A lysine that follows a pair of glycines on a loop is the landmark of this site, with tryptophans and arginines nearby. The target is a DUF2188 domain-containing protein from Xanthobacter, and the binder is an antibody Fv. All structures and binding effects here come from prediction, not measurement.

Target: MQKTEQRAFAAVWTGGKRDVIVAGTVRGLASEARAAAAAYWSGGWPEAKRRGWRIRPVLIRVEDETQETGHDR

Starting design: VH: QVQLQQPGAELVKPGASVKLSCKASGYILIADTLNWVKQRPGQGLEWIGNIVLILNTINYNEKFKRKATLTVDTSSSTAYMQLSSLTSDDSAVYYCVRETYFEDYNFYWGQGTLVTVSA VL: DIVMTQAAPSVSVTPGESVSISCRSSKSLLGSNGRTNLYWFLQRPGQSPQLLIYRVSNRASGVPDRFSGSGSGTAFTLRISRVEAEDVGVYYCLQGDLDHSTFGAGTKLELK

Binder residues carry HC (heavy chain) or LC (light chain), and unprefixed residues are the target's. Numbering runs sequentially along each chain. Each variant is made from, and compared with, the incumbent, the best design so far.

Problem. HC A31, in CDR-H1, only grazes W13 and W41. Is HC A31L expected to keep, gain or lose binding?

Solution. It is expected to gain a great deal, and becomes the incumbent. The leucine packs against W13, W41, R51 and W53, probably filling space that alanine leaves empty. HC I54 also gains contact with V20 and V22, while HC F102 loses R50.

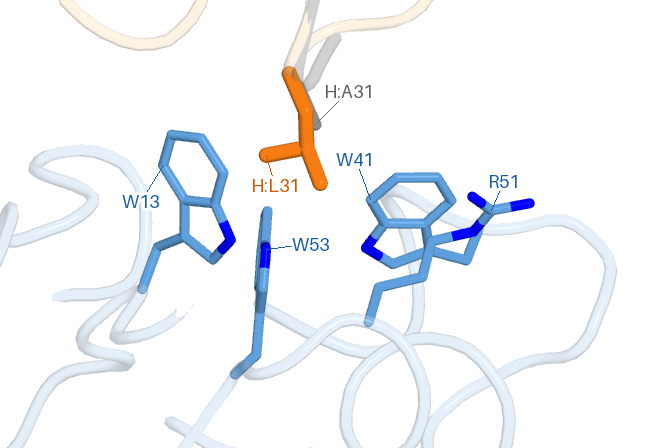
HC A31L beside W13, W41, R51 and W53, with the old side chain gray, the new one orange and target residues blue. Only one of the repeated predictions is pictured each time, with dashes for its possible hydrogen bonds; the text counts only contacts that most of the models share.

Problem. LC G31, in CDR-L1, has no steady target contact. Would ordering LC G31T give a better binder?

Solution. No, the prediction is a roughly equivalent one, so the incumbent stays. Threonine merely brushes K17 and R18, apparently too lightly to matter.

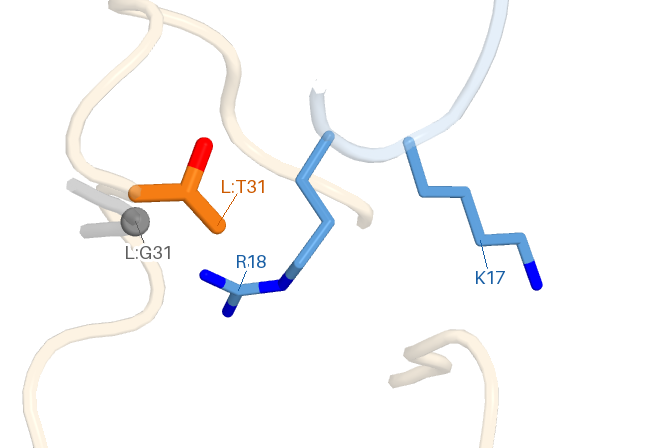
LC G31T with K17 and R18.

Problem. HC L29 makes no steady contact, HC L55 rests on V20, and LC R35 hydrogen-bonds to the backbone of T14, G15 and G16. True or false: HC L29I + HC L55I + LC R35L would favor binding.

Solution. False; it is predicted to disfavor binding. HC I29 grazes R51 and HC I55 keeps V20, but LC L35 only brushes G16. A leucine side chain cannot donate hydrogen bonds, a plausible cause of the loss.

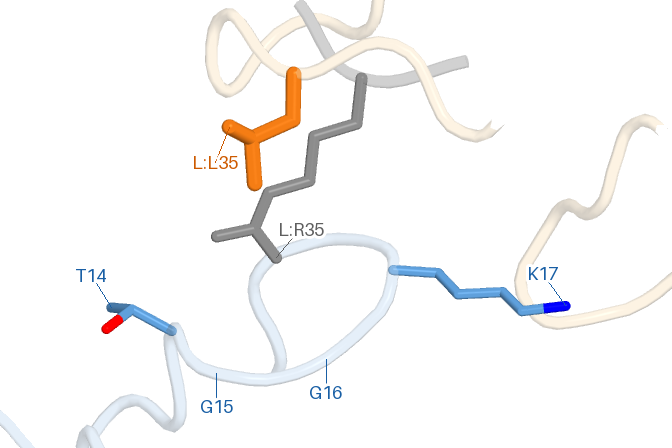
LC R35L with T14, G15, G16 and K17.

Problem. HC L55 contacts V20, while in CDR-H3, HC Y101 lies against W13, G15 and G16 and HC F102 against R51. How would HC L55V + HC Y101F + HC F102L fare?

Solution. Likely worse than the incumbent. HC F101 keeps the tyrosine's partners, but HC V55 and HC L102 hardly reach V20 and R51. The smaller side chains may leave the interface underpacked.

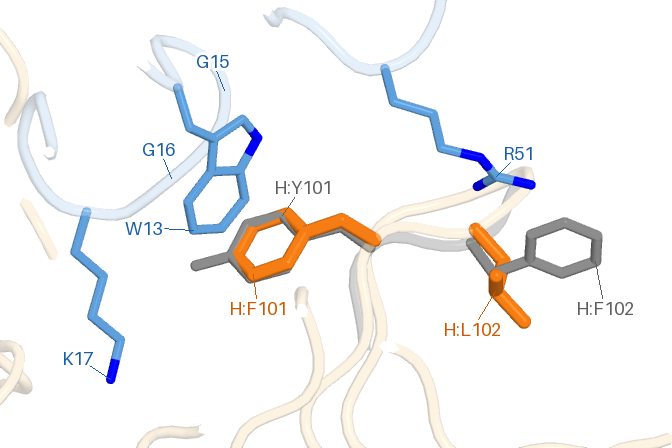
HC Y101F + HC F102L with W13, G15, G16, K17 and R51.

Problem. LC N37 packs against K17 and hydrogen-bonds to its backbone. Will the target be bound less tightly after LC N37F?

Solution. Yes, far less tightly in the model, which finds no reliable binding arrangement. Phenylalanine lacks the amide needed for that hydrogen bond, and its ring may crowd the lysine.

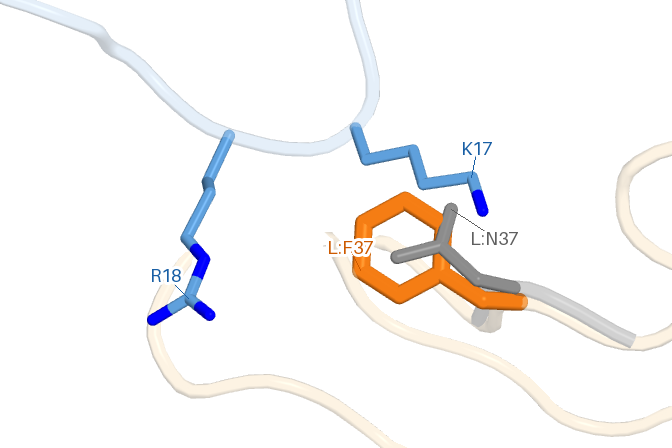
LC N37F with K17 and R18.

Problem. HC F102 contacts R51, and in CDR-L3, LC G96 grazes K17 while LC L98 packs against K17 and R18. Is HC F102S + LC G96R + LC L98K expected to keep, gain or lose binding?

Solution. It is expected to lose heavily, and the complex cannot be placed with confidence. Added positive charge may repel K17 and R18, though the lost aromatic ring could also matter.

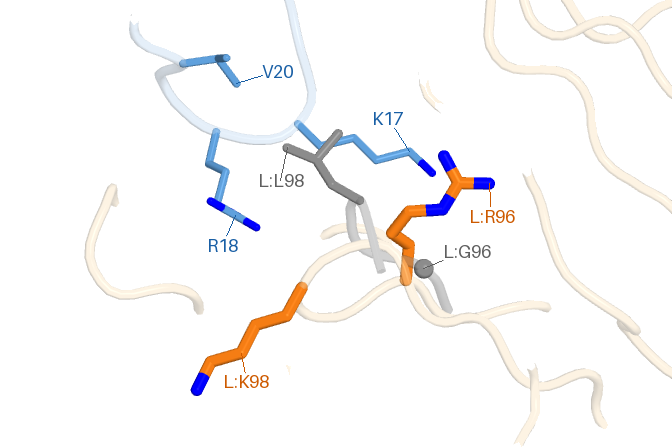
LC L98K + LC G96R, overlaid on the incumbent's pose, with K17, R18 and V20.

Problem. HC I30 packs against Y40 and W41, HC Y101 against W13, G15 and G16, and LC R35 bonds to the T14–G16 backbone. Would ordering HC I30A + HC Y101R + LC R35N give a better binder?

Solution. No, a much worse one is predicted. HC A30 loses steady contact and HC R101 keeps only W13, although LC N35 still bonds to T14 and G16. The binder shifts, and HC L31 and HC I54 leave W13. Lost packing on the aromatic residues is a likely contributor.

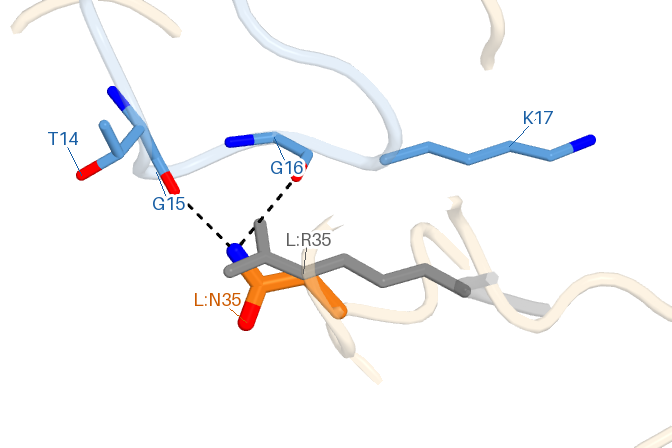
LC R35N with T14, G15, G16 and K17.

Problem. HC L55, in CDR-H2, sits against V20. True or false: HC L55I alone would favor binding.

Solution. False; predicted binding is about unchanged, and the incumbent stays. Isoleucine, equally large and hydrophobic, also covers V20. This suggests that the earlier loss involving HC L55I came from its companions, HC L29I or LC R35L.

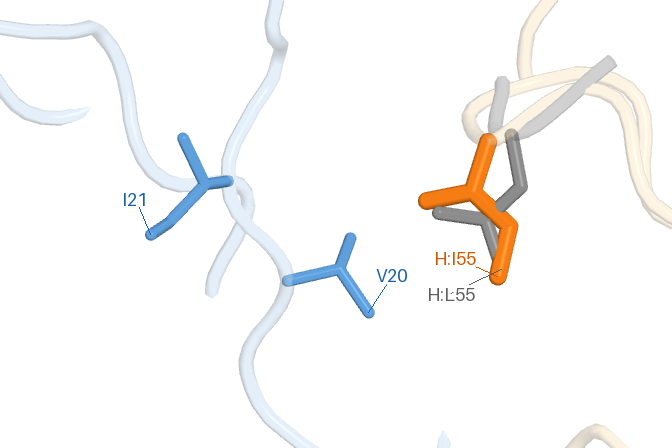
HC L55I with V20 and I21.

Problem. HC E99 forms a salt bridge with K17, LC R35 bonds to the T14–G16 backbone, and LC G96 grazes K17. How would HC E99Y + LC R35S + LC G96W fare?

Solution. Likely far worse, with no dependable pose. The lysine loses its countercharge and gains bulky neighbors, while serine may be too short to reach the loop. Any of these could be responsible.

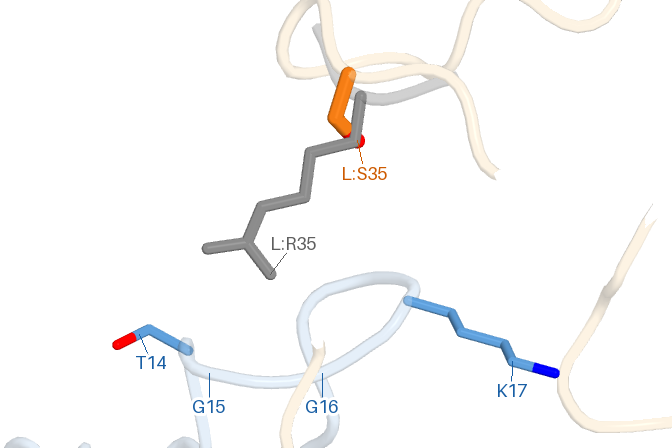
LC R35S, overlaid on the incumbent's pose, with T14, G15, G16 and K17.

Problem. HC L31 nestles among W13, W41, R51 and W53, while HC Y105 and LC Y39 lightly touch K17. Will the target be bound less tightly after HC L31F + HC Y105F + LC Y39H?

Solution. Yes, much less tightly by prediction, and the docking is uncertain. A rigid ring may not fit where leucine does, but the tyrosine substitutions cannot be ruled out.

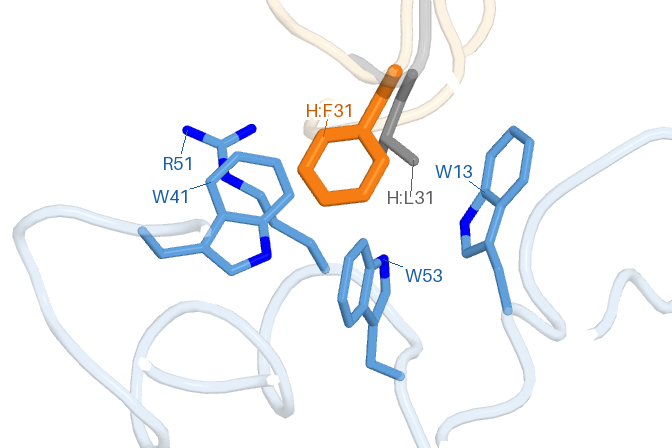
HC L31F, overlaid on the incumbent's pose, with W13, W41, R51 and W53.

Problem. HC L29 lacks a steady partner, HC L31 contacts the tryptophans and R51, and LC G96 skims K17. Is HC L29E + HC L31F + LC G96Y expected to keep, gain or lose binding?

Solution. A large loss is expected, without a credible pose. Both HC L31F and a large residue at LC 96 recur from earlier losses, so crowding is plausible at either place, though neither is tested alone.

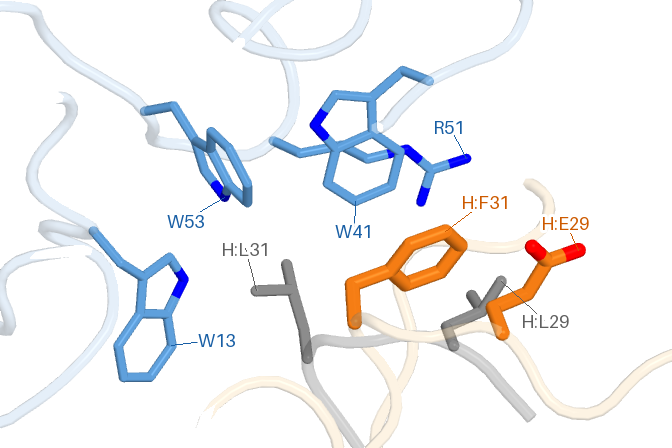
HC L31F + HC L29E with W13, W41, R51 and W53.

Problem. HC L31 packs among the tryptophans and R51, HC F102 meets R51, and LC D97 forms a salt bridge with R18. Would ordering HC L31N + HC F102L + LC D97W give a better binder?

Solution. No, a far worse one is predicted, and no pose is trustworthy. Packing around R51 may thin out while tryptophan crowds the loop, but there are no reliable contacts to settle it.

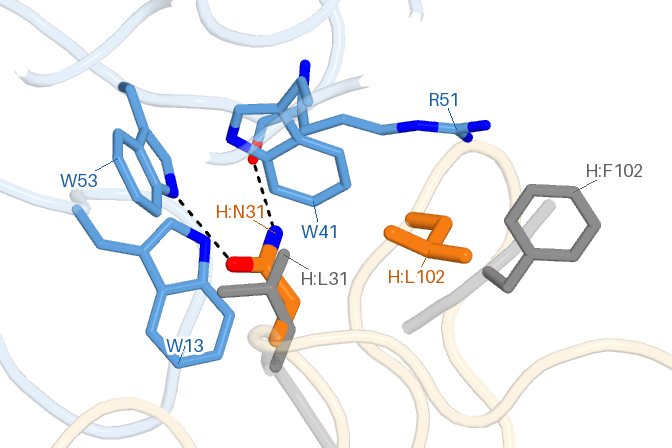
HC L31N + HC F102L with W13, W41, R51 and W53.

Problem. LC N37 holds K17 through packing and a backbone hydrogen bond. True or false: LC N37R would favor binding.

Solution. False; it is predicted to disfavor binding strongly, leaving no convincing complex. Arginine brings length and positive charge beside the lysine. Since phenylalanine also fares badly, the position seems to need a compact polar side chain.

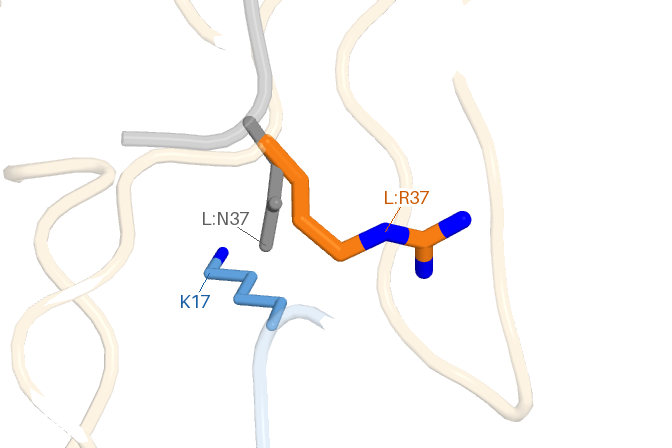
LC N37R with K17.

Problem. HC L29 has no steady contact, HC L31 packs against W13, W41, R51 and W53, and LC D97 pairs with R18. How would HC L29D + HC L31E + LC D97S fare?

Solution. Likely better, and this variant becomes the incumbent. HC D29 packs against W41, and both new acids form salt bridges with R51. HC E31 still packs against W13, W41 and R51, and hydrogen-bonds to W13 and W53. Glutamate seems to suit this pocket because its carbon chain fills space while its carboxylate meets the arginine and the tryptophan NH groups.

LC S97 gives up the R18 salt bridge but bonds to K17 through its backbone. Elsewhere, HC F102 regains R50 and LC R55 bonds to the G16 backbone. The credit cannot be divided among the substitutions.

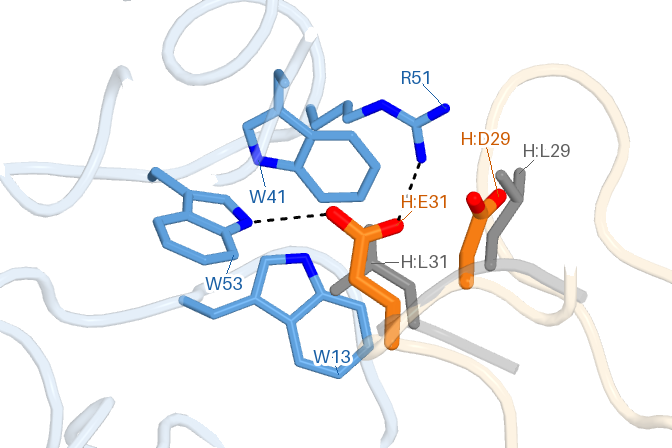
HC L31E + HC L29D with W13, W41, R51 and W53.

Problem. HC Y105 and LC Y39 brush K17, and the backbone of LC S97 hydrogen-bonds to it. Will the target be bound less tightly after HC Y105V + LC Y39H + LC S97P?

Solution. Yes, the model predicts weaker binding. Proline keeps the backbone bond, but HC V105 and LC H39 have no steady target contact. The tyrosines may help enclose K17, or proline may strain its loop.

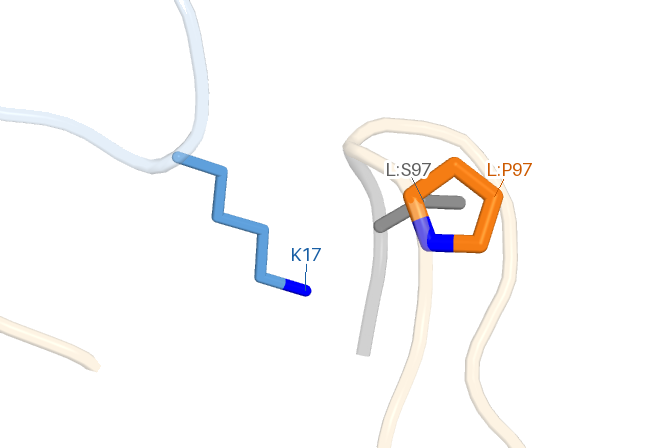
LC S97P with K17.

Problem. HC F102 lies against R50 and R51, LC Y39 grazes K17, and LC L98 packs against K17 and R18. Is HC F102H + LC Y39F + LC L98P expected to keep, gain or lose binding?

Solution. It is expected to lose binding. HC H102 keeps only R51, LC P98 keeps only R18, and LC F39 has no steady contact. Thinner packing on both patches may add up.

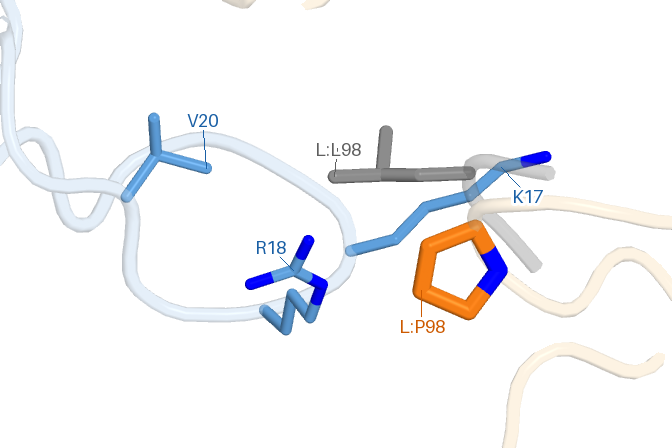
LC L98P with K17, R18 and V20.

Problem. LC S97 bonds to K17 through its main chain. Would ordering LC S97T give a better binder?

Solution. No, a roughly equivalent one is predicted, so the incumbent stays. Threonine keeps the bond, as might be expected of a contact made by the backbone.

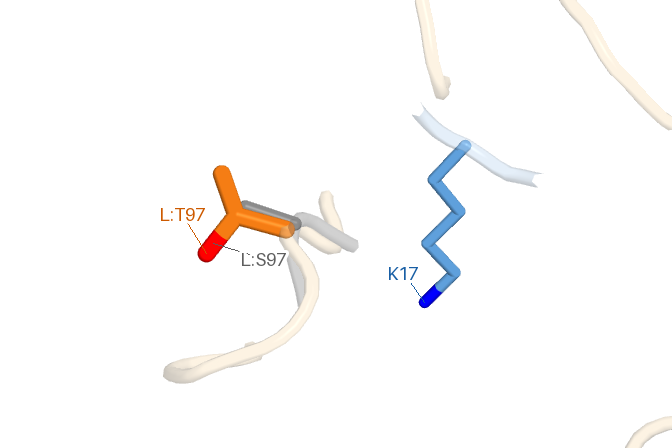
LC S97T with K17.

The best design overall carries HC L29D + HC A31E + LC D97S relative to the start. It is predicted to bind far better than the starting design, with a confidently modelled interface.

Final design: VH: QVQLQQPGAELVKPGASVKLSCKASGYIDIEDTLNWVKQRPGQGLEWIGNIVLILNTINYNEKFKRKATLTVDTSSSTAYMQLSSLTSDDSAVYYCVRETYFEDYNFYWGQGTLVTVSA VL: DIVMTQAAPSVSVTPGESVSISCRSSKSLLGSNGRTNLYWFLQRPGQSPQLLIYRVSNRASGVPDRFSGSGSGTAFTLRISRVEAEDVGVYYCLQGSLDHSTFGAGTKLELK

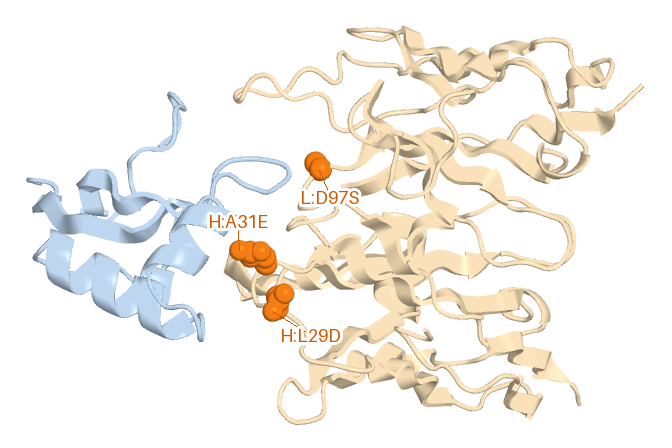
The whole final complex, with the target pale blue, the binder pale orange and side chains that differ from the start as orange spheres.

The predictions favor a binder that grips two patches. At the tryptophans and R51, they favor a side chain at HC 31 that fills the pocket: leucine far outdoes alanine, and the best design pairs glutamate there with aspartate at HC 29. Around it, they favor keeping hydrophobic HC I30 on Y40 and W41, aromatic HC Y101 on W13 and HC F102 on R50 and R51, and leucine or isoleucine at HC 55 on V20.

At the T14–R18 loop, they favor an acid at HC 99 for K17, backbone hydrogen bonds from LC N33, LC R35 and especially LC N37, and packing from LC L98. Serine or threonine serves at LC 97. The clearest things to avoid are phenylalanine and arginine at LC 37. On weaker evidence, from combined substitutions only, the predictions also disfavor bulk at LC 96, added positive charge near K17 and R18, phenylalanine or asparagine at HC 31, and replacing HC F102 or the tyrosines beside K17.